The surface that the binder covers on small ribosomal subunit protein uS2, from the Parcubacteria group, combines the start of the chain, an exposed strand edge and one face of a helix. Whether each mutation helped, hurt or made no difference was decided by computation, as were all the structures; nothing was measured.

Target sequence: MIKEMHQAGVHVGRQKSSTDPKMKPFIFGLKSNLQIIDLEKSAEKLSVALDLLRKIAQGGGKIIFVGTKPAARKTVEEAAKRCGQPYVTLRWLGGTLTNFSTISKRINYLKDLERKKETGELKKYTKKEQLTLERKLAELTEQLGGLKNLDKLPDAVFVADVKENEIVVKEAKIKKIPVVGLINTNANPTTIEYPIPANTNAASSIKYLVNKIAEAILSSAAAAEEPEATAAGKKA
Starting binder sequence: DEEEIARTVDEAAAKYQEFLANLPEPDEDSDDAETRRKFRELLRRILRALGKGDPKRTITLLEAFEYHFLILEAGQ

Structure prediction before any mutation:
Amino acid sequence: MIKEMHQAGVHVGRQKSSTDPKMKPFIFGLKSNLQIIDLEKSAEKLSVALDLLRKIAQGGGKIIFVGTKPAARKTVEEAAKRCGQPYVTLRWLGGTLTNFSTISKRINYLKDLERKKETGELKKYTKKEQLTLERKLAELTEQLGGLKNLDKLPDAVFVADVKENEIVVKEAKIKKIPVVGLINTNANPTTIEYPIPANTNAASSIKYLVNKIAEAILSSAAAAEEPEATAAGKKA
Amino acid sequence: DEEEIARTVDEAAAKYQEFLANLPEPDEDSDDAETRRKFRELLRRILRALGKGDPKRTITLLEAFEYHFLILEAGQ
């Protein structure tokens, strides 16, 4: 694990002047004015976070993957889709967790517009009305397309860069939803329960960590779909 | 193997001591002094894990030692 983290550049922090004091326990040294993240601690924190996410996945829970930085968007979206989890990769709408009842209604409207487009039902409207509805569909897809399989508050949120997505962290805290987050040397790790000290700038670092998280979710979900014979053995 | 792991630990420790022998003593409150304290603590933890017969933890800690040393020394 440490070798793979080193190869991916997980250890490369930010300049010393930007260091959050609370990150100091996760820093091993300084090289070329860049803080070097302690890979032992990154590996330890990743393992703790994976244990949480495995348990949630085994219980059939939902984990929203959030990655809005350009370097994270594609990797986060692909990983979330691969493990069947909701995601936000363009922008997080304020109130997604704290006003979920309203967001849930908007998700349902998005699904209804998609159905109407697929069935040709939109063609019964005027050309002007069709253009308006197509614009609305595009807007809702951009905002909420990754959340279509979310019918209740998630059991956890994964954030590919805590500093970039502070509003997500604040909403999750209000709703008492655990946050797993990649956190570079310029952010306060005590704002979330499951910090993973890591390089949040390099696509290789993000890809390595996000793929580890998705793999853990996938393997746990597959185990939860045990054969009926195995389930009967548990009753004995 | 435990014997091979112990030999690798000894080699890493010797390499680090040789590196230190070529450097001036740092100021006590400097970043360099703190990093040297972290390497020393990591070596103590490696030796403790080795003595307890925990090869998995010994290898993990040894990797942490070697890669941090490579990063900080290889920035030559």

On the target, Ile2, Lys3 and His6 lie in the first helix, Phe28 to Lys31 form a strand, and Leu39, Glu40, Ala43 and Glu44 belong to a later helix. Phe28 is the hydrophobic centre, ringed by charged residues.

The binder is a 76-residue minibinder that met this surface with its second and third helices. In the starting model, helix 2 placed Phe39 and Leu42 against target Phe28. Its Lys38 also touched Phe28 and hydrogen-bonded to the backbone of target Ile27, while Asp31 and Arg45 formed salt bridges with target Lys16 and Glu40. From helix 3, Glu63 and Tyr67 covered target Ile2, His68 reached Phe28, Asp38 and Leu39, Ile71 sat against His6, His11 and Ile36, and Leu72 lay on Phe28 and Gly29.

### Variant 1: L72F

L72F, in helix 3, left computed binding about level, so Leu72 was kept. The leucine had touched target Phe28 and Gly29. The larger phenylalanine also reached Leu30, Lys31 and Ile36, and its backbone hydrogen-bonded to Lys31. The contacts do not explain why this broader coverage brought no predicted gain.

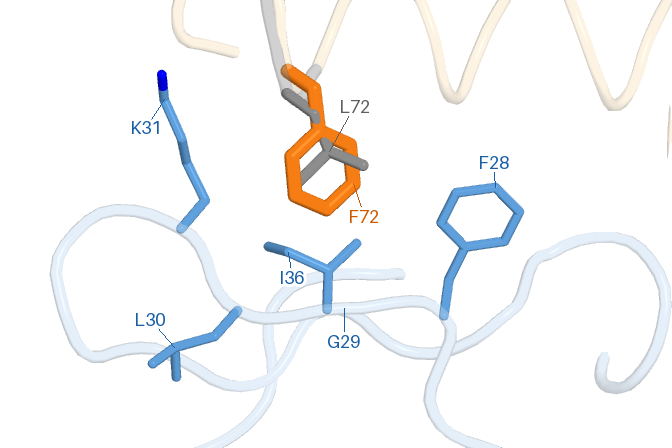
Close-up of L72F, with the old side chain in gray, the new one in orange and target residues Phe28, Gly29, Leu30, Lys31 and Ile36 in blue. Dashes in these pictures mark polar contacts in a single prediction; the description keeps to bonds found in a majority of the models.

### Variant 2: T35M, R57H, H68M and L72I

Together, T35M in helix 2 and R57H, H68M and L72I in helix 3 sent computed binding down sharply, and none was kept. The model no longer placed the binder reliably. His68 had hydrogen-bonded through its side chain to the backbone of target Leu39, which methionine cannot do. That loss may have contributed, but the four mutations cannot be separated.

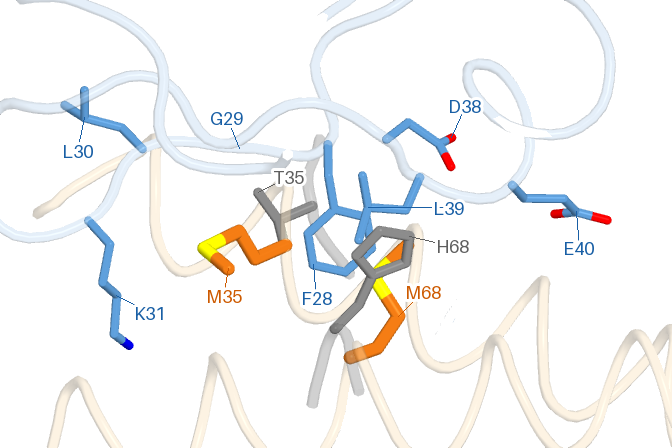
Close-up of H68M and T35M near target residues Phe28, Asp38, Leu39 and Glu40.

### Variant 3: F39I, R45Q, R57Y and I71N

The combination of F39I and R45Q in helix 2 with R57Y and I71N in helix 3 fell far behind the best design so far and was dropped. Before the change, Phe39 lay on target Phe28, Arg45 paired with Glu40, and Ile71 filled a patch made by His6, His11 and Ile36. The new model gave no dependable position for any of them. The set removed both hydrophobic surface and positive charge, a plausible cause, though no single mutation can be blamed.

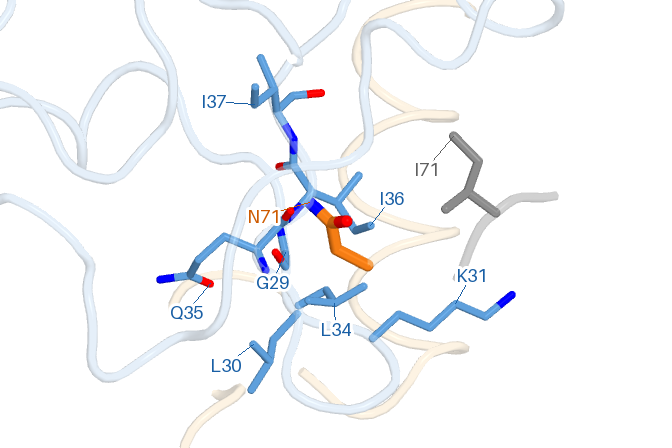
Close-up of I71N, the variant laid onto the earlier design's pose, near target residues Leu30, Lys31, Ile36 and Ile37.

### Variant 4: K38Y

K38Y, in helix 2, underperformed by a wide margin in silico, and Lys38 stayed. That lysine had touched target Phe28 while hydrogen-bonding to the backbone of Ile27. With tyrosine, the predicted placement became unreliable. Tyrosine is aromatic but lacks lysine's positive charge, which may be what this position needs.

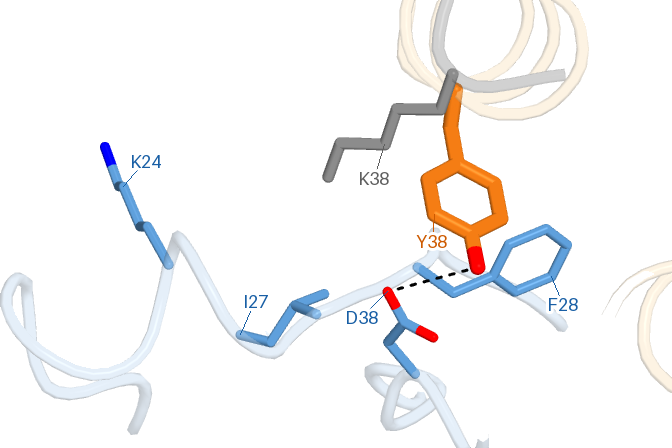
Close-up of K38Y near target residues Lys24, Ile27, Phe28 and Asp38.

### Variant 5: T35D

T35D, also in helix 2, caused a large drop in computed binding and was not carried forward. Thr35 had only grazed target Phe28 and Gly29, yet the aspartate variant had no trustworthy pose. A likely reason is that a negative charge is poorly suited to a site beside an aromatic ring.

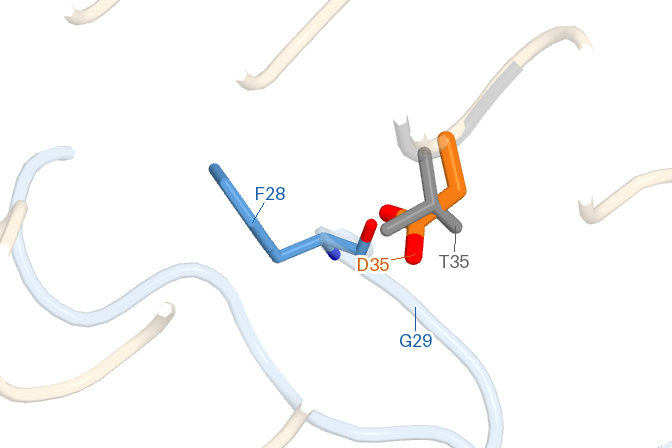
Close-up of T35D, the variant laid onto the earlier design's pose, near target residues Phe28 and Gly29.

### Variant 6: R45D

With R45D in helix 2, computed binding went down plainly, though not drastically, and arginine was retained. Arg45 had formed a salt bridge with target Glu40; Asp45 made no lasting contact, although binder Ala64 moved against Glu40. The mutation set a negative charge near another negative charge, so repulsion probably replaced attraction.

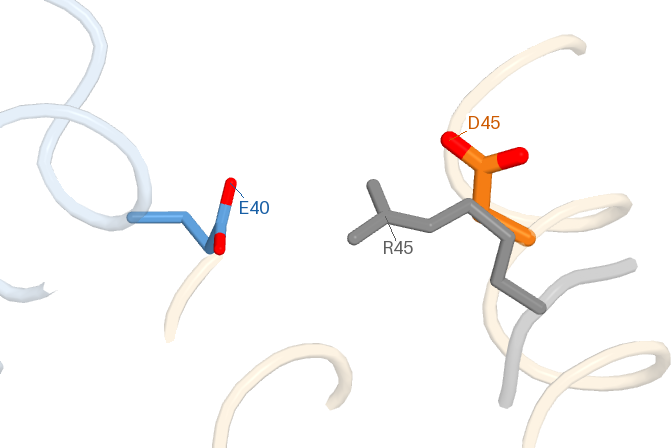
Close-up of R45D near target residue Glu40.

### Variant 7: E34L, T35F, L61D and F69I

E34L and T35F in helix 2, introduced with L61D and F69I in helix 3, greatly underperformed the best design so far, which remained unchanged. Glu34 and Phe69 had made no consistent contact with the target, while Thr35 and Leu61 had touched it only lightly. The pose was lost. L61D brought an acid close to target Glu40, a possible liability, but the group does not show which mutation mattered.

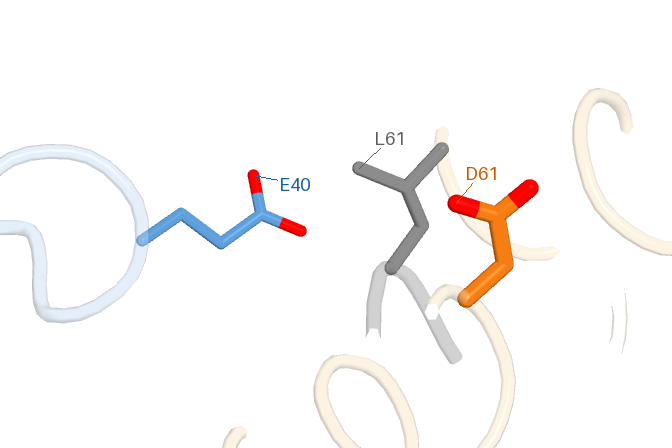
Close-up of L61D near target residue Glu40.

### Variant 8: T60F

T60F, in helix 3, raised computed binding by a large margin and became the best design so far. Thr60 had made only slight contact with target Ile2. Phe60 lay across Ile2, Glu40, Ala43 and Glu44, and nearby Arg57 gained a salt bridge with Glu44, while His68 lost its contact with Leu39. The likeliest reason is the added hydrophobic surface, which bridged the target's first helix and its later one.

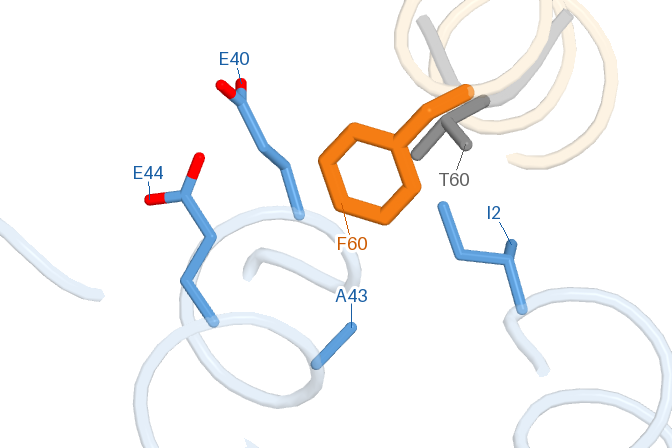
Close-up of T60F near target residues Ile2, Glu40, Ala43 and Glu44.

### Variant 9: G75Q

G75Q, in the loop near the binder's end, performed about as well as the best design so far and was not adopted. Gly75 had brushed target Lys31, and the glutamine formed no lasting contact. So little was at stake here that a near-neutral result was unsurprising.

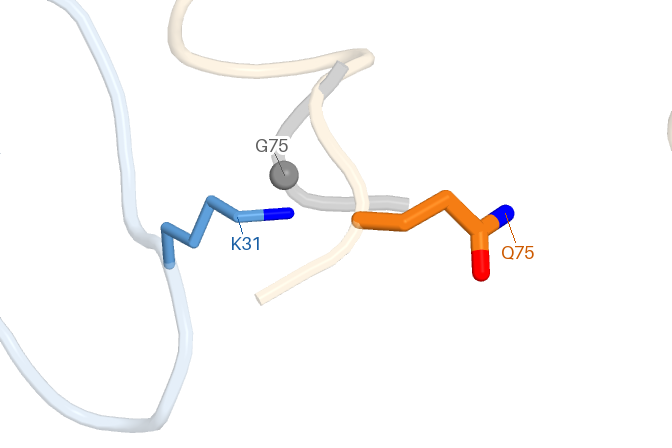
Close-up of G75Q near target residue Lys31.

### Variant 10: G51A

G51A, at a helix 2 position away from the target, left computed binding essentially unchanged, and glycine was kept for the time being. Neither residue touched the target, which fits the flat result.

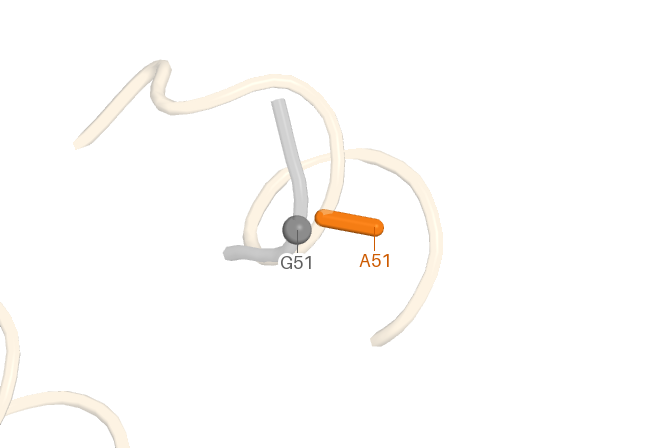
Close-up of G51A, where no target residue is close enough to be drawn.

### Variant 11: L72K

L72K, in helix 3, lowered computed binding severely and was rejected. Leu72 had rested on target Phe28 and Gly29; the lysine variant had no reliable pose. The probable problem was a charged side chain in place of a hydrophobic one, close to the target's own Lys31.

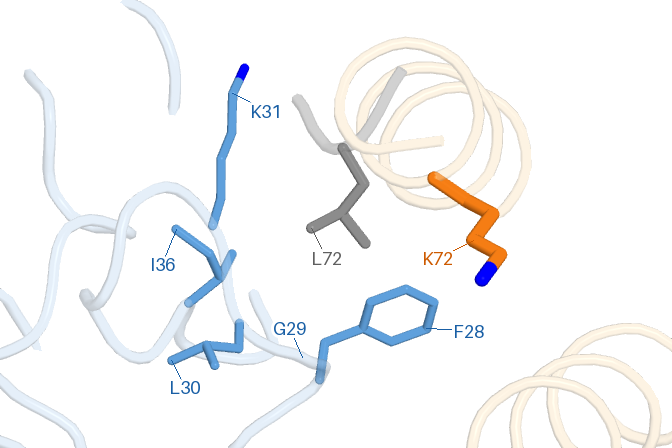
Close-up of L72K near target residues Phe28, Gly29, Leu30, Lys31 and Ile36.

### Variant 12: K38Q

K38Q, in helix 2, did far worse than the best design so far, so Lys38 remained. Here the contacts looked well preserved: Gln38 still touched target Phe28 and hydrogen-bonded to the backbone of both Ile27 and Phe28. The whole pose shifted, however. Glutamine is polar but uncharged, so hydrogen bonding alone did not appear to replace what lysine supplied.

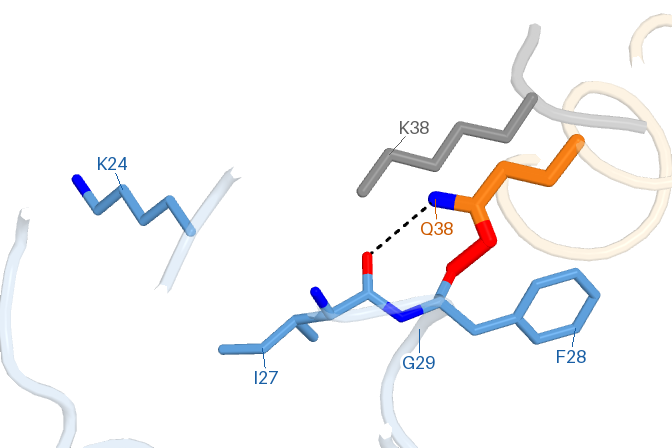
Close-up of K38Q near target residues Lys24, Ile27, Phe28 and Gly29.

### Variant 13: E11K, G51A, I59R and L72F

E11K in helix 1, G51A in helix 2, and I59R and L72F in helix 3 together outperformed the best design so far in silico, a plain gain, and all four were carried forward. Positions 11, 51 and 59 had no lasting target contact before or after. Phe72 extended the leucine's contacts to target Leu30, Lys31 and Ile36, and its backbone hydrogen-bonded to Lys31. Binder Ala74 did likewise, and His68 regained Leu39, while Leu42 drew away from Phe28. L72F and G51A had each been neutral alone in earlier backgrounds, so the source of the gain remained unresolved.

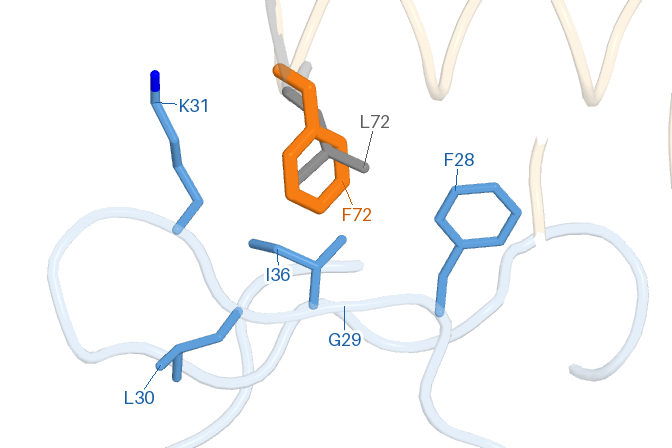
Close-up of L72F near target residues Phe28, Gly29, Leu30, Lys31 and Ile36.

### Variant 14: H68F

H68F, in helix 3, brought computed binding down heavily, and His68 was kept. The histidine had touched target Phe28, Asp38 and Leu39 and hydrogen-bonded to the backbone of Leu39. Phenylalanine retains an aromatic ring but cannot make that side-chain hydrogen bond, a likely reason that the pose was lost.

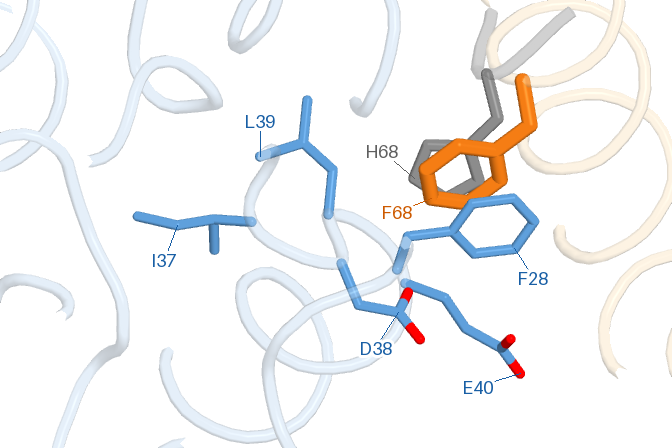
Close-up of H68F near target residues Phe28, Ile37, Asp38, Leu39 and Glu40.

### Variant 15: F60E, L61D, E66K and F72L

This helix 3 set, F60E, L61D, E66K and F72L, trailed the best design so far by a wide margin and was discarded. Phe60 and Leu61 had both lain against target Glu40, whereas Glu66 had made no lasting contact. F60E and L61D put two acids near Glu40, so charge repulsion is a reasonable suspect. F72L merely restored a residue that earlier designs had accommodated, but the individual effects were not isolated.

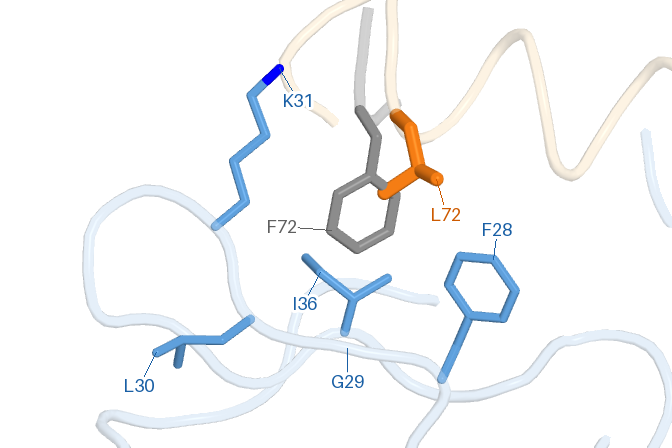
Close-up of F72L near target residues Phe28, Gly29, Leu30, Lys31 and Ile36.

### Variant 16: L42D

L42D, in helix 2, produced a large fall in computed binding, and leucine stayed. Leu42 now made only light contact with target Phe28 and Glu40, but aspartate left the model without a reliable pose. An acid beside Glu40 was probably unfavorable.

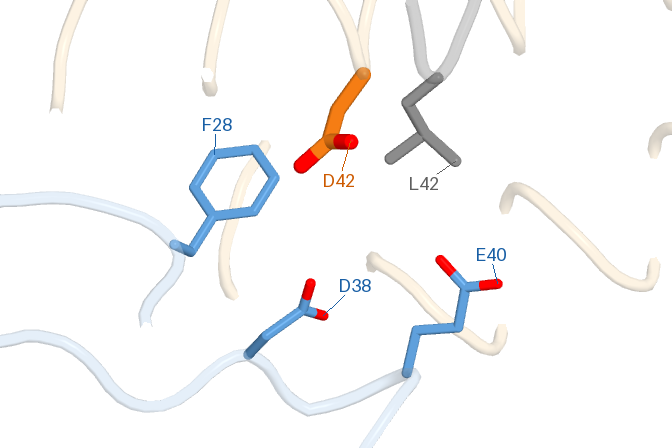
Close-up of L42D, the variant laid onto the earlier design's pose, near target residues Phe28, Asp38 and Glu40.

### Variant 17: K38E

K38E, in helix 2, was another mutation that performed far worse in silico, and it was not adopted. Lys38 had kept its contact with target Phe28 and its hydrogen bond to the backbone of Ile27; the glutamate variant had no dependable placement. Tyrosine, glutamine and glutamate all lack lysine's positive charge, the simplest explanation shared by the three results.

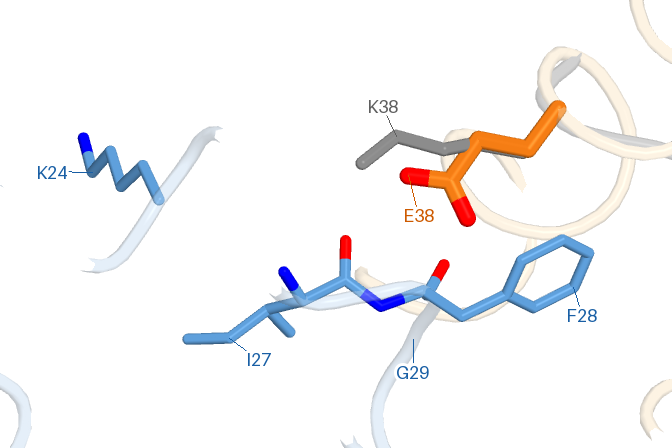
Close-up of K38E, the variant laid onto the earlier design's pose, near target residues Lys24, Ile27, Phe28 and Gly29.

### Variant 18: F39W, F60Y, L70R and I71V

F39W in helix 2, with F60Y, L70R and I71V in helix 3, cut computed binding greatly, so the best design so far stood. Trp39 still covered target Phe28, but Tyr60 lost Ala43 and Glu44, and Val71 kept only Ile36, giving up His6 and His11. Arg57 also lost its salt bridge with Glu44, and Leu61 its contact with Glu40. Reduced hydrophobic coverage fits the result, although the four mutations were not tested separately.

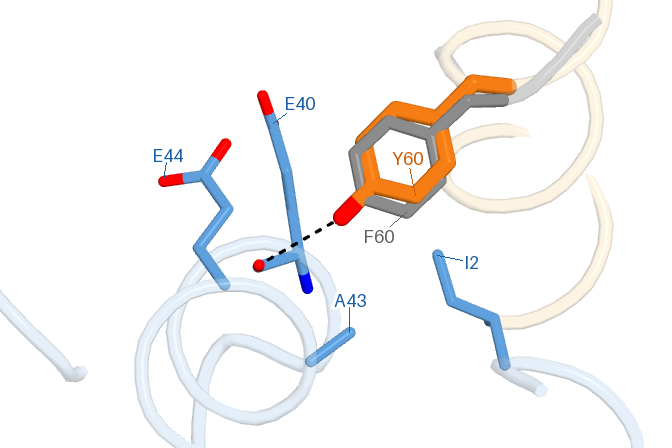
Close-up of F60Y near target residues Ile2, Glu40, Ala43 and Glu44.

### The best design overall

The best overall was the design from variant 13, which carried T60F, E11K, G51A, I59R and L72F. Its computed binding was far better than the starting design's.

Final binder sequence: DEEEIARTVDKAAAKYQEFLANLPEPDEDSDDAETRRKFRELLRRILRALAKGDPKRTRFLLEAFEYHFLIFEAGQ

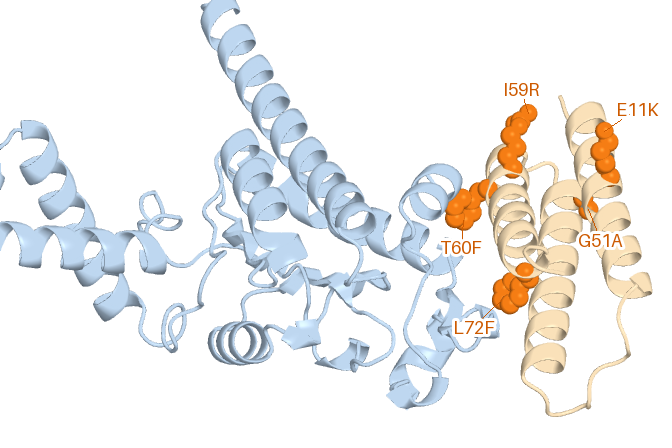
The whole final complex, with the target in pale blue, the binder in pale orange and the side chains that differ from the start as orange spheres.

### What this target wants from a binder

The predictions favored a hydrophobic core bordered by well-placed charges. The clearest single gain came from a large aromatic at position 60, spanning target Ile2, Glu40, Ala43 and Glu44. Position 72 accepted leucine or phenylalanine against Phe28 and its strand, but not lysine.

Position 38 favored lysine over all three replacements tried, even one that kept the hydrogen bond. Position 68 favored histidine, which combines contact with Phe28 and a side-chain hydrogen bond to the backbone of Leu39. Arginine suited position 45, opposite Glu40, where aspartate did worse.

New acids near Glu40 or Phe28 were best avoided: aspartate failed in the predictions at positions 35 and 42 as well. Phe39 and Ile71 appeared to support the hydrophobic core, but they were changed only within groups, so their separate importance is less certain. Asp31, Glu63 and Tyr67 made contacts that were never tested by mutation. Positions 51 and 75 tolerated the single changes tried, suggesting more freedom away from the main contacts.